# Fitting a minibinder to the helix and strand of a baseplate protein

An arginine stands out on one face of this bacterial baseplate protein, a long, positively charged side chain set between isoleucines on a helix. Beside that helix runs a strand offering both nonpolar surface and backbone groups for hydrogen bonding. Together they form the site for a 75-residue minibinder.

Target sequence: MTTALTDITATDWSPRLGEIGQVVTDLDDISQCIRIILETPTGSRAHEPLFGSDLWRYVDYPVREAIPHVIREAIDAITLWEPRAMLISVKPVLTEAVNGRLKVQVEWAMKEYASDVQQTEVTL

Starting binder: SEMTIAELLDEGYDLAFEIAMMDKEGLMDENEYPSEAYAPFAGEEAEYEEEDKEELEEAIEAYKEAIEKAREANQ

Backbone model:
């Protein structure tokens, strides 16, 4: 019995908010998984020693040599451990604001929603 | 020349991504790889000044040349 105009305006911008919420939840899950993959050194999980990435090796690498290795390692690790994501770019940046720590910006999309580009950032 | 710093950085990283993919596929090796060109792209956008654009543009051209040479070698 809810008055349609009042309820729509106040509480429901879309009749399918449940479906929108599920997509947002999936995007958040994938973003979190990508961060965990990049943050977790391989071999650090006793029950899954292959899980993760070796990005930590490049934190003190000479700048001129780090970028291609970081990109290659991120592609390999994310492709292996988070197959729901289609990678679009990997942008490794050394930031002076955090004492030269490696910041990795990843652009990706869900394969079912390839035009909806997402960004995930990790600082190692 | 008319590109912003942000646009130059984006192009540089797009080309570095392509180089990394070609290297993984065995289409490029370290001799074709312009490793010195990565240094200009490593900073935060806010750290760049207008005068840095020329160095960024030169690095982009080096990446494009490496990609072109690798494609020609693997025709």
């Amino acid at each position: 019995m809810t008055t349609a105009l009042t309820d729509i305006t106040a509480t429901d911008w879309s009749p399918r908010l449940g479906e929108i919420g599920q997509v947002v939840t999936d995007l958040d899950d994938i973003s979190q998984c990508i961060r965990i993959i990049l943050e977790t050194p391989t071999g650090s999980r006793a029950h899954e020693p292959l899980f993760g990435s070796d990005l930590w090796r490049y934190v003190d690498y000479p700048v001129r040599e780090a970028i291609p290795h970081v990109i290659r390692e991120a592609i390999d690790a994310i492709t292996l451990w988070e197959p729901r994501a289609m990678l679009i770019s990997v942008k490794p940046v050394l930031t002076e604001a955090v004492n030269g720590r490696l910041k990795v910006q990843v652009e990706w999309a869900m394969k079912e929603y390839a035009s909806d580009v997402q960004q995930t950032e990790v600082t190692l | 020349s008319e590109m912003t710093i942000a646009e130059l950085l984006d192009e540089g990283y797009d080309l570095a991504f392509e180089i990394a993919m070609m290297d993984k596929e065995g289409l490029m090796d370290e001799n074709e790889y312009p490793s010195e060109a990565y240094a200009p792209f490593a900073g935060e956008e806010a750290e760049y000044e207008e005068e840095d654009k020329e160095e960024l543009e030169e690095a982009i051209e080096a990446y494009k040349e490496a990609i072109e040479k690798a494609r020609e070698a693997n025709q």

All the structures and binding effects here are predicted by a model, so experiments might tell a different story.

At the start, the binder's first helix lays Y13 and F17 across the target's helix and strand, while its D10, D23 and K24 form salt bridges with target K91, R72 and D76, respectively. The binder's second helix and the loop after it cover the region around target V63 and T95. Each variant is built on the best design so far, called the template, and compared with it.

## The loop after helix 2, and helix 3

Q: What does E44->P/Y63->M do to the starting binder?

A: The modelled interface improves, and both changes enter the template. Binder E44 touches target V93, hydrogen-bonds to T95 and pairs with K103, whereas proline has no lasting contact. The backbone hydrogen bond from binder A42 to target L94 also disappears, and binder position 63, in helix 3, has no regular partner before or after. These contacts do not explain the gain, and neither change can take the credit alone.

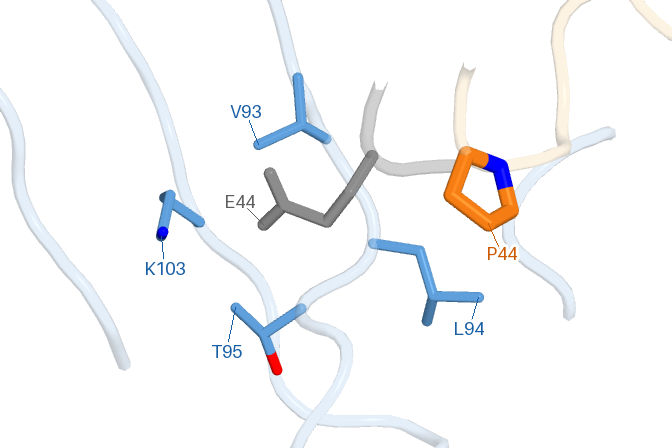
E44->P beside target V93, L94, T95 and K103, with the old side chain gray, the new one orange and target residues blue. The close-ups each come from a single predicted structure, whose polar contacts are dashed; the description keeps to bonds found in a majority of the models.

## The face of helix 1

Q: How does the binder respond to F17->A/K24->R?

A: Its modelled interface deteriorates sharply. In the template, binder F17 nestles against target I75, L87, I88, S89 and V90, while binder K24 rests on R72 and I75 and pairs with D76. The variant cannot be placed reliably. Removing a large ring from a mostly nonpolar patch is a plausible cause, though the arginine may contribute.

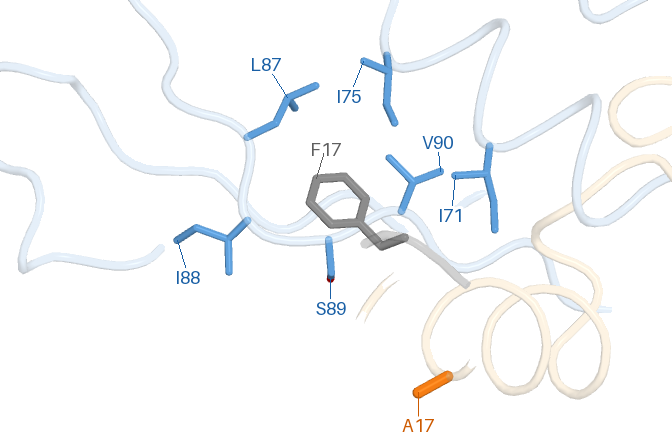
F17->A, with the variant laid onto the earlier pose, near target I71, I75, L87, I88, S89 and V90.

Q: What about M21->D, one turn along from binder F17?

A: The modelled interface deteriorates, so methionine stays. Binder M21 leans on target I75, but aspartate finds no regular partner and the binder sits differently. A short, charged side chain is probably a poor cover for isoleucine.

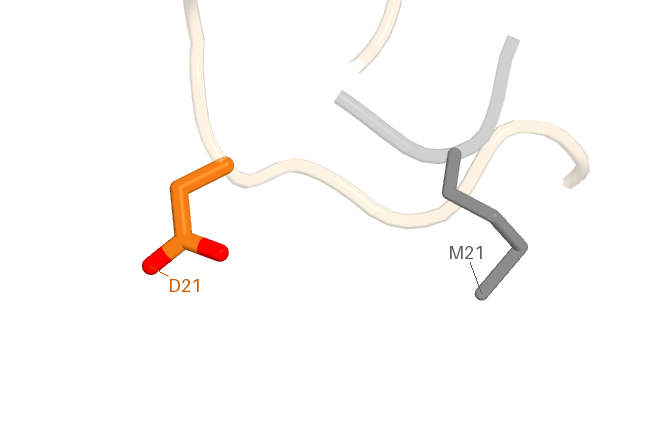
M21->D, with the old binder laid onto the new pose and no target residue close enough to draw.

## The loop beside the target's strand

Q: What follows from A46->G?

A: This improves the modelled interface, and G46 joins the template. Neither residue keeps contact with the target, and binder A20 loses its packing against target I71. Glycine may let the loop bend more comfortably, but the contacts offer no explanation.

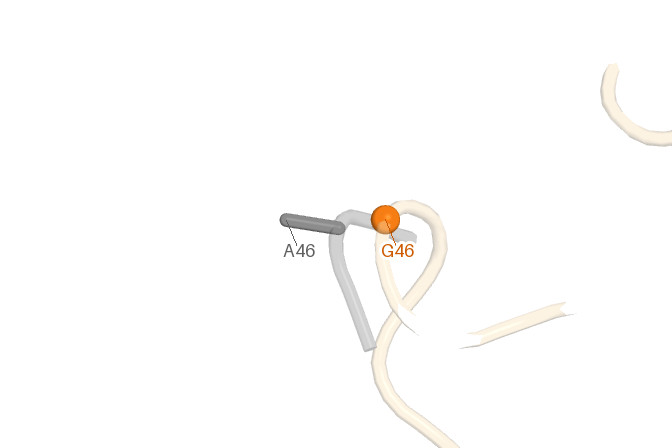
A46->G, with no target residue close enough to draw.

Q: What happens when P44->E restores the original glutamate?

A: The modelled interface is essentially unchanged, and the template keeps proline. Glutamate touches target V93 and forms a salt bridge with K103, where proline has no lasting partner. An exposed salt bridge may gain little, since both charges already interact well with water.

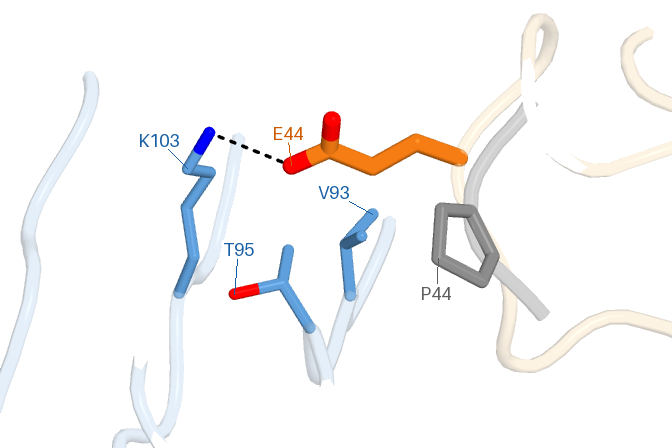
P44->E, with the old binder laid onto the new pose, near target V93, T95 and K103.

## Where helix 1 meets the strand

Q: How does F17->Y fare?

A: The modelled interface deteriorates severely. Binder F17 sits against target I75 and the stretch from L87 to V90, but with tyrosine no dependable binding arrangement emerges. The only addition is a hydroxyl, which suggests that this patch lacks either room or a polar partner for it.

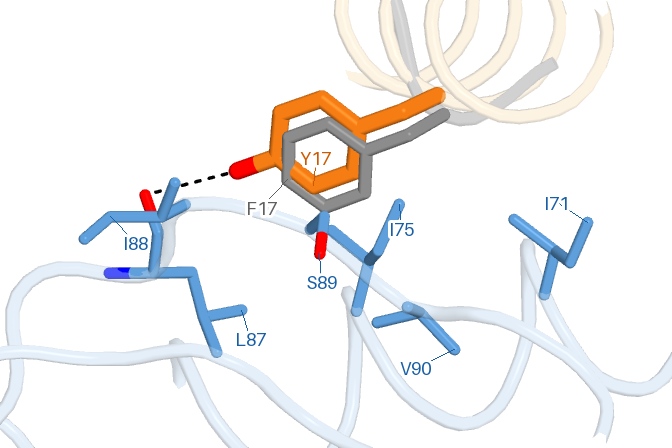
F17->Y among target I71, I75, L87, I88, S89 and V90.

Q: And F17->E?

A: Again there is a large deterioration in the modelled interface. The binder shifts, and glutamate lies against target R64, away from the patch that phenylalanine covers. Burying a charge there would be costly. Taken together, the variants at binder position 17 suggest a need for a large, fully nonpolar side chain, and F17 stays.

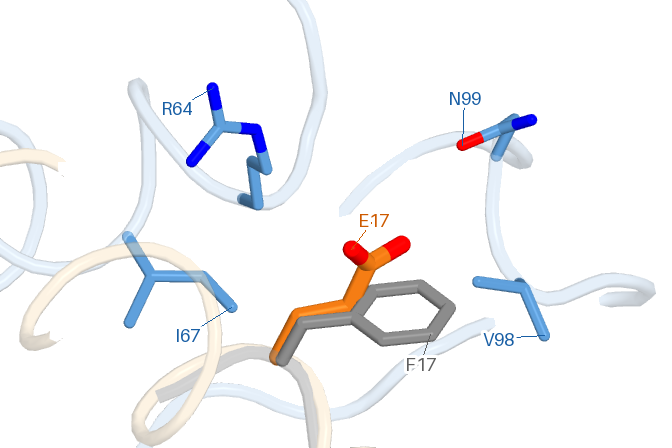
F17->E, with the old binder laid onto the new pose, near target R64, I67, V98 and N99.

Q: What is the effect of D10->W?

A: It makes the modelled interface deteriorate greatly, so the template keeps aspartate. Binder D10 forms a salt bridge with target K91, while the tryptophan variant has no trustworthy placement. The lost charge, the added bulk or both could be responsible.

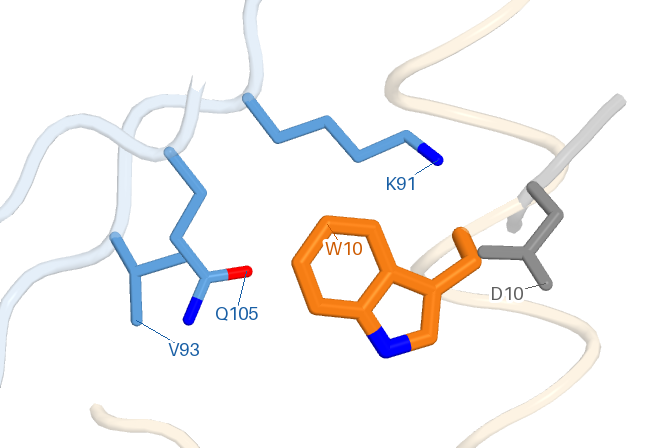
D10->W near target K91, V93 and Q105.

## Along the target's helix

Q: What does A42->M do in the binder's second helix?

A: The modelled interface deteriorates markedly, and alanine is retained. Binder A42 fits against target V63 and R64, and methionine reaches I67 as well. Elsewhere, binder P44 gains target A97 while binder K24 slips off R72. The longer side chain may nudge the whole binder out of its best fit despite touching more.

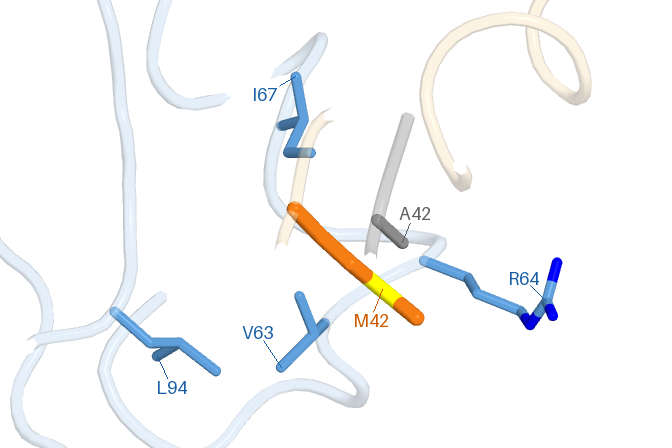
A42->M beside target V63, R64, I67 and L94.

Q: How does K24->Y turn out?

A: With tyrosine, the modelled interface deteriorates, so lysine remains. Binder K24 lies along target R72, I75 and T79 and pairs with D76. Tyrosine touches I75, D76 and T79 but loses R72 and the salt bridge. New contacts from binder A20 to target I71 and binder Y33 to target P68 apparently fail to compensate.

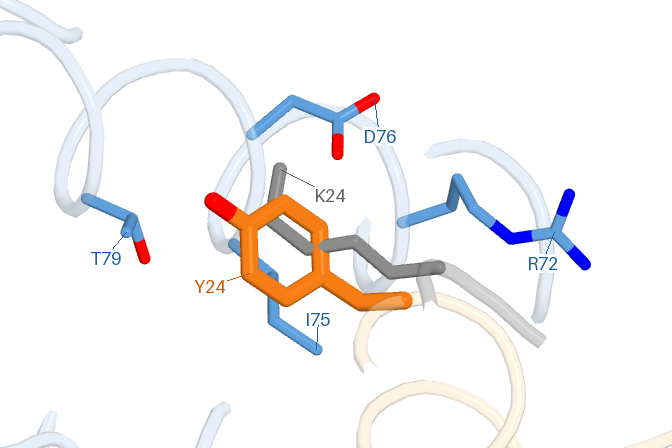
K24->Y beside target R72, I75, D76 and T79.

## Helix 2 and its flanking loops

Q: What comes of E32->L, in the loop before helix 2?

A: The modelled interface improves substantially, and L32 is carried forward. Neither side chain has a persistent target contact, yet binder P44 now settles against target L94, E96 and A97. The effect seems indirect, perhaps a change in how helix 2 and its loops are seated.

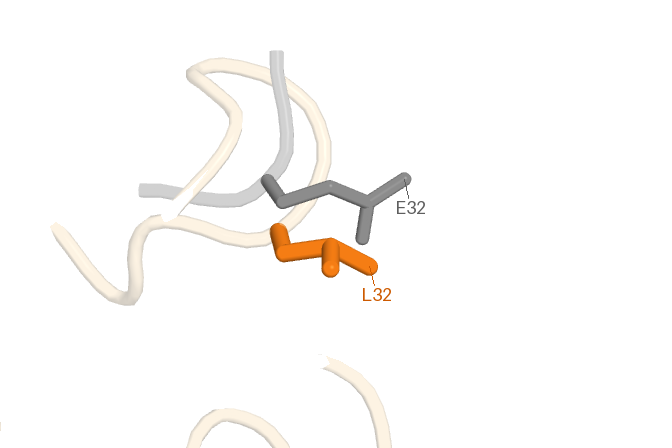
E32->L, with no target residue near enough to show.

Q: What does P44->E do on this template?

A: This time the modelled interface deteriorates steeply, and proline stays. Glutamate trades proline's contacts with target L94, E96 and A97 for V93 and a salt bridge to K103. Binder E45 loses both its packing on target V93 and its backbone hydrogen bond to L94. Binder A42 also leaves target R64, although binder Y33 gains P68.

The same change is neutral on the earlier template. Proline's rigid backbone probably matters more once the loop lies closely against the target.

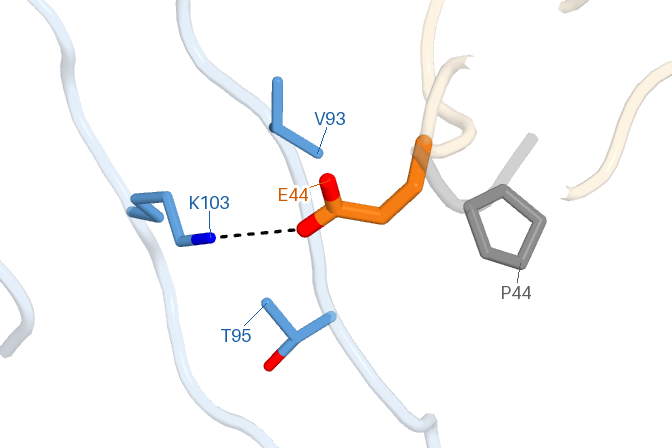
P44->E near target V93, T95 and K103, with the old binder laid onto the new pose.

Q: And A42->M, now that binder L32 is present?

A: Once more the modelled interface deteriorates heavily. Methionine touches target I67 in place of alanine's V63 and R64, and binder P44 loses target L94. The same outcome on two templates suggests that space here is tight.

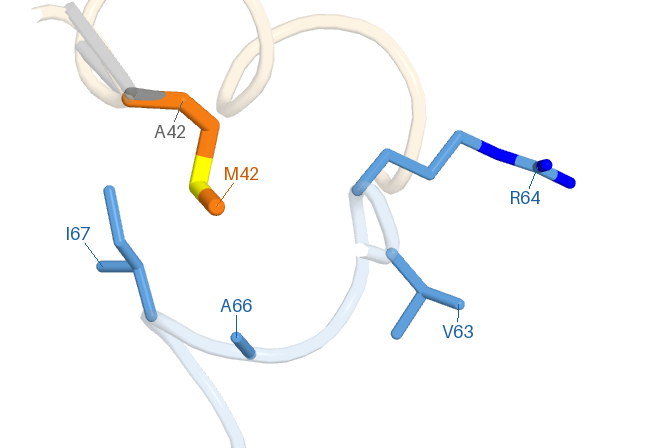
A42->M near target V63, R64, A66 and I67.

## The middle of helix 1

Q: What happens with Y13->Q/M21->N?

A: A large deterioration of the modelled interface follows, and neither change is kept. Binder Y13 covers target K91, P92 and V93 and hydrogen-bonds to the P92 backbone, while binder M21 meets target I75. With the two amides, the binder's position becomes uncertain. Lost nonpolar surface is a likely reason, but the two effects cannot be separated.

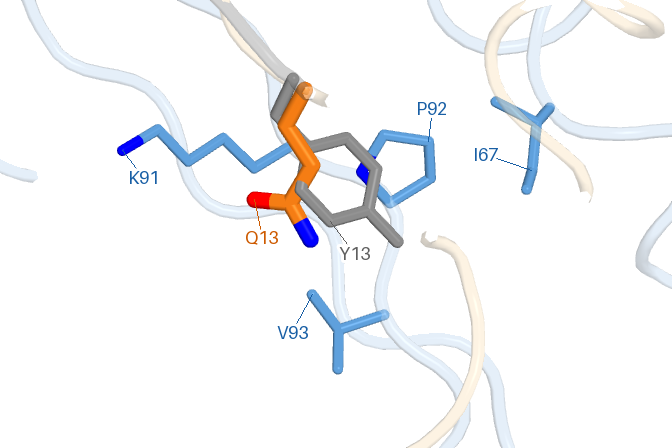
Y13->Q, with the variant laid onto the earlier pose, near target I67, K91, P92 and V93.

Q: Where does A20->R lead?

A: The modelled interface deteriorates drastically, so alanine remains. Binder A20 only grazes target I71, R72 and I75, and the arginine variant finds no convincing fit. Arginine plausibly crowds this gap while bringing a positive charge close to target R72.

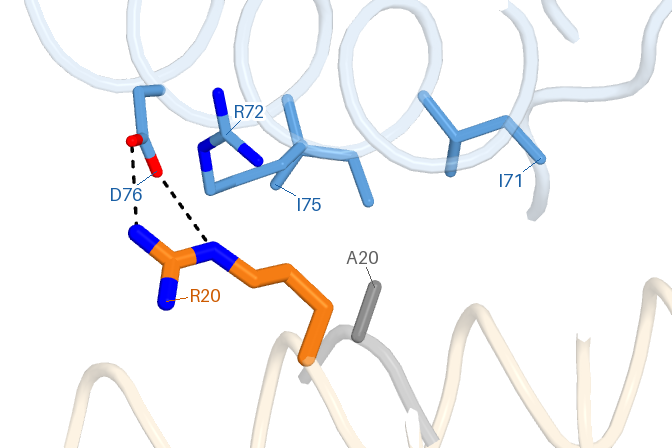
A20->R facing target I71, R72, I75 and D76.

## The end of helix 2, the N-terminus and the strand-side loop

Q: How does A42->E compare with the template?

A: Its modelled interface deteriorates, and the change is dropped. Glutamate keeps alanine's contacts with target V63 and R64 and adds a salt bridge to R64, which binder Y38 now touches too. The setback is milder than with methionine, so the matching charge may partly offset the cost of a larger side chain.

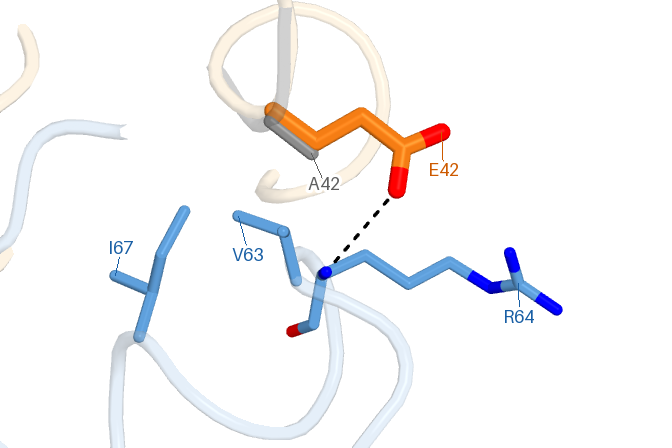
A42->E beside target V63, R64 and I67.

Q: What does E2->N do, near the start of the binder chain?

A: It improves the modelled interface and becomes part of the template. The change removes a negative charge, but neither residue stays in touch with the target, so the contacts leave the gain unexplained.

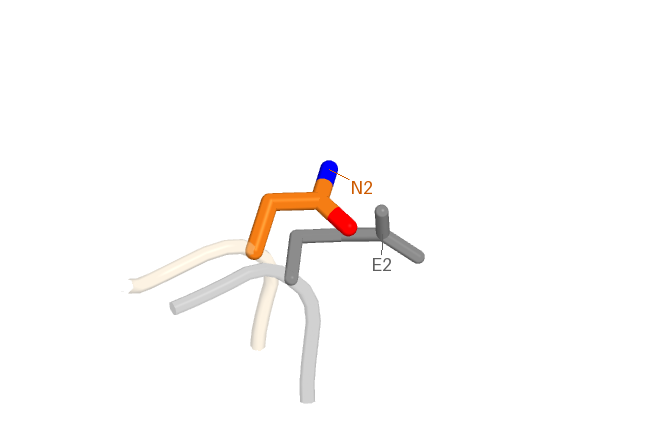
E2->N, with no target residue within drawing distance.

Q: What results from G43->D, just after helix 2?

A: The modelled interface deteriorates strongly, and glycine stays. Binder G43 just brushes target L94, whereas aspartate rests on T95. Binder P44 moves from target L94 to V93, which binder Y13 loses. Binder A42 gives up target R64 and gains a backbone hydrogen bond to L94, and binder Y33 picks up target P68. Glycine may permit a turn that a residue with a side chain distorts.

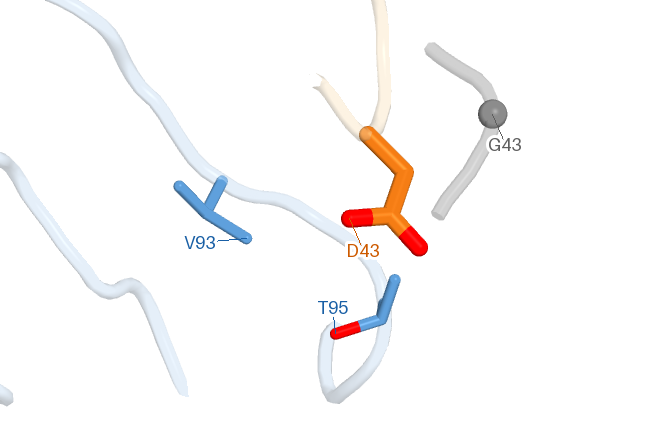
G43->D, with the old binder laid onto the new pose, near target V93 and T95.

## The whole interface

The best design carries E2->N/E32->L/E44->P/A46->G/Y63->M. Its modelled interface improves greatly on that of the starting binder and is predicted with confidence, although P44 is the only changed residue in regular contact with the target.

Final binder: SNMTIAELLDEGYDLAFEIAMMDKEGLMDENLYPSEAYAPFAGPEGEYEEEDKEELEEAIEAMKEAIEKAREANQ

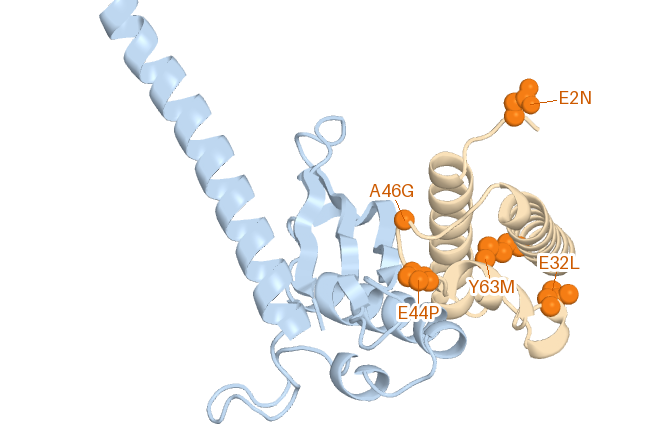
The final complex, with the target pale blue, the binder pale orange and side chains that differ from the start as orange spheres.

The predictions favor a nonpolar center on binder helix 1: phenylalanine at 17 against target I75 and L87 to V90, and methionine at 21 against I75. Binder Y13 covers target K91 to V93, though it is never changed alone. Around this center they favor complementary charges, with binder D10 facing target K91 and binder K24 facing D76. Binder D23 and E45 pair with target R72 and K103, but their importance is untested.

At the other end of the site, the predictions favor a small alanine at binder 42 against target V63 and R64, followed by G43, P44 and G46 in the loop. In that arrangement proline rests on target L94, E96 and A97, and the backbone of binder E45 hydrogen-bonds to L94. Binder L32 and N2 appear to help indirectly.

They disfavor polar groups at binder 17, a negative charge at 21, larger side chains at 20, 42 and 43, and aromatic replacements for the charges at 10 and 24. On this target, a new contact or salt bridge is no guarantee of better predicted binding.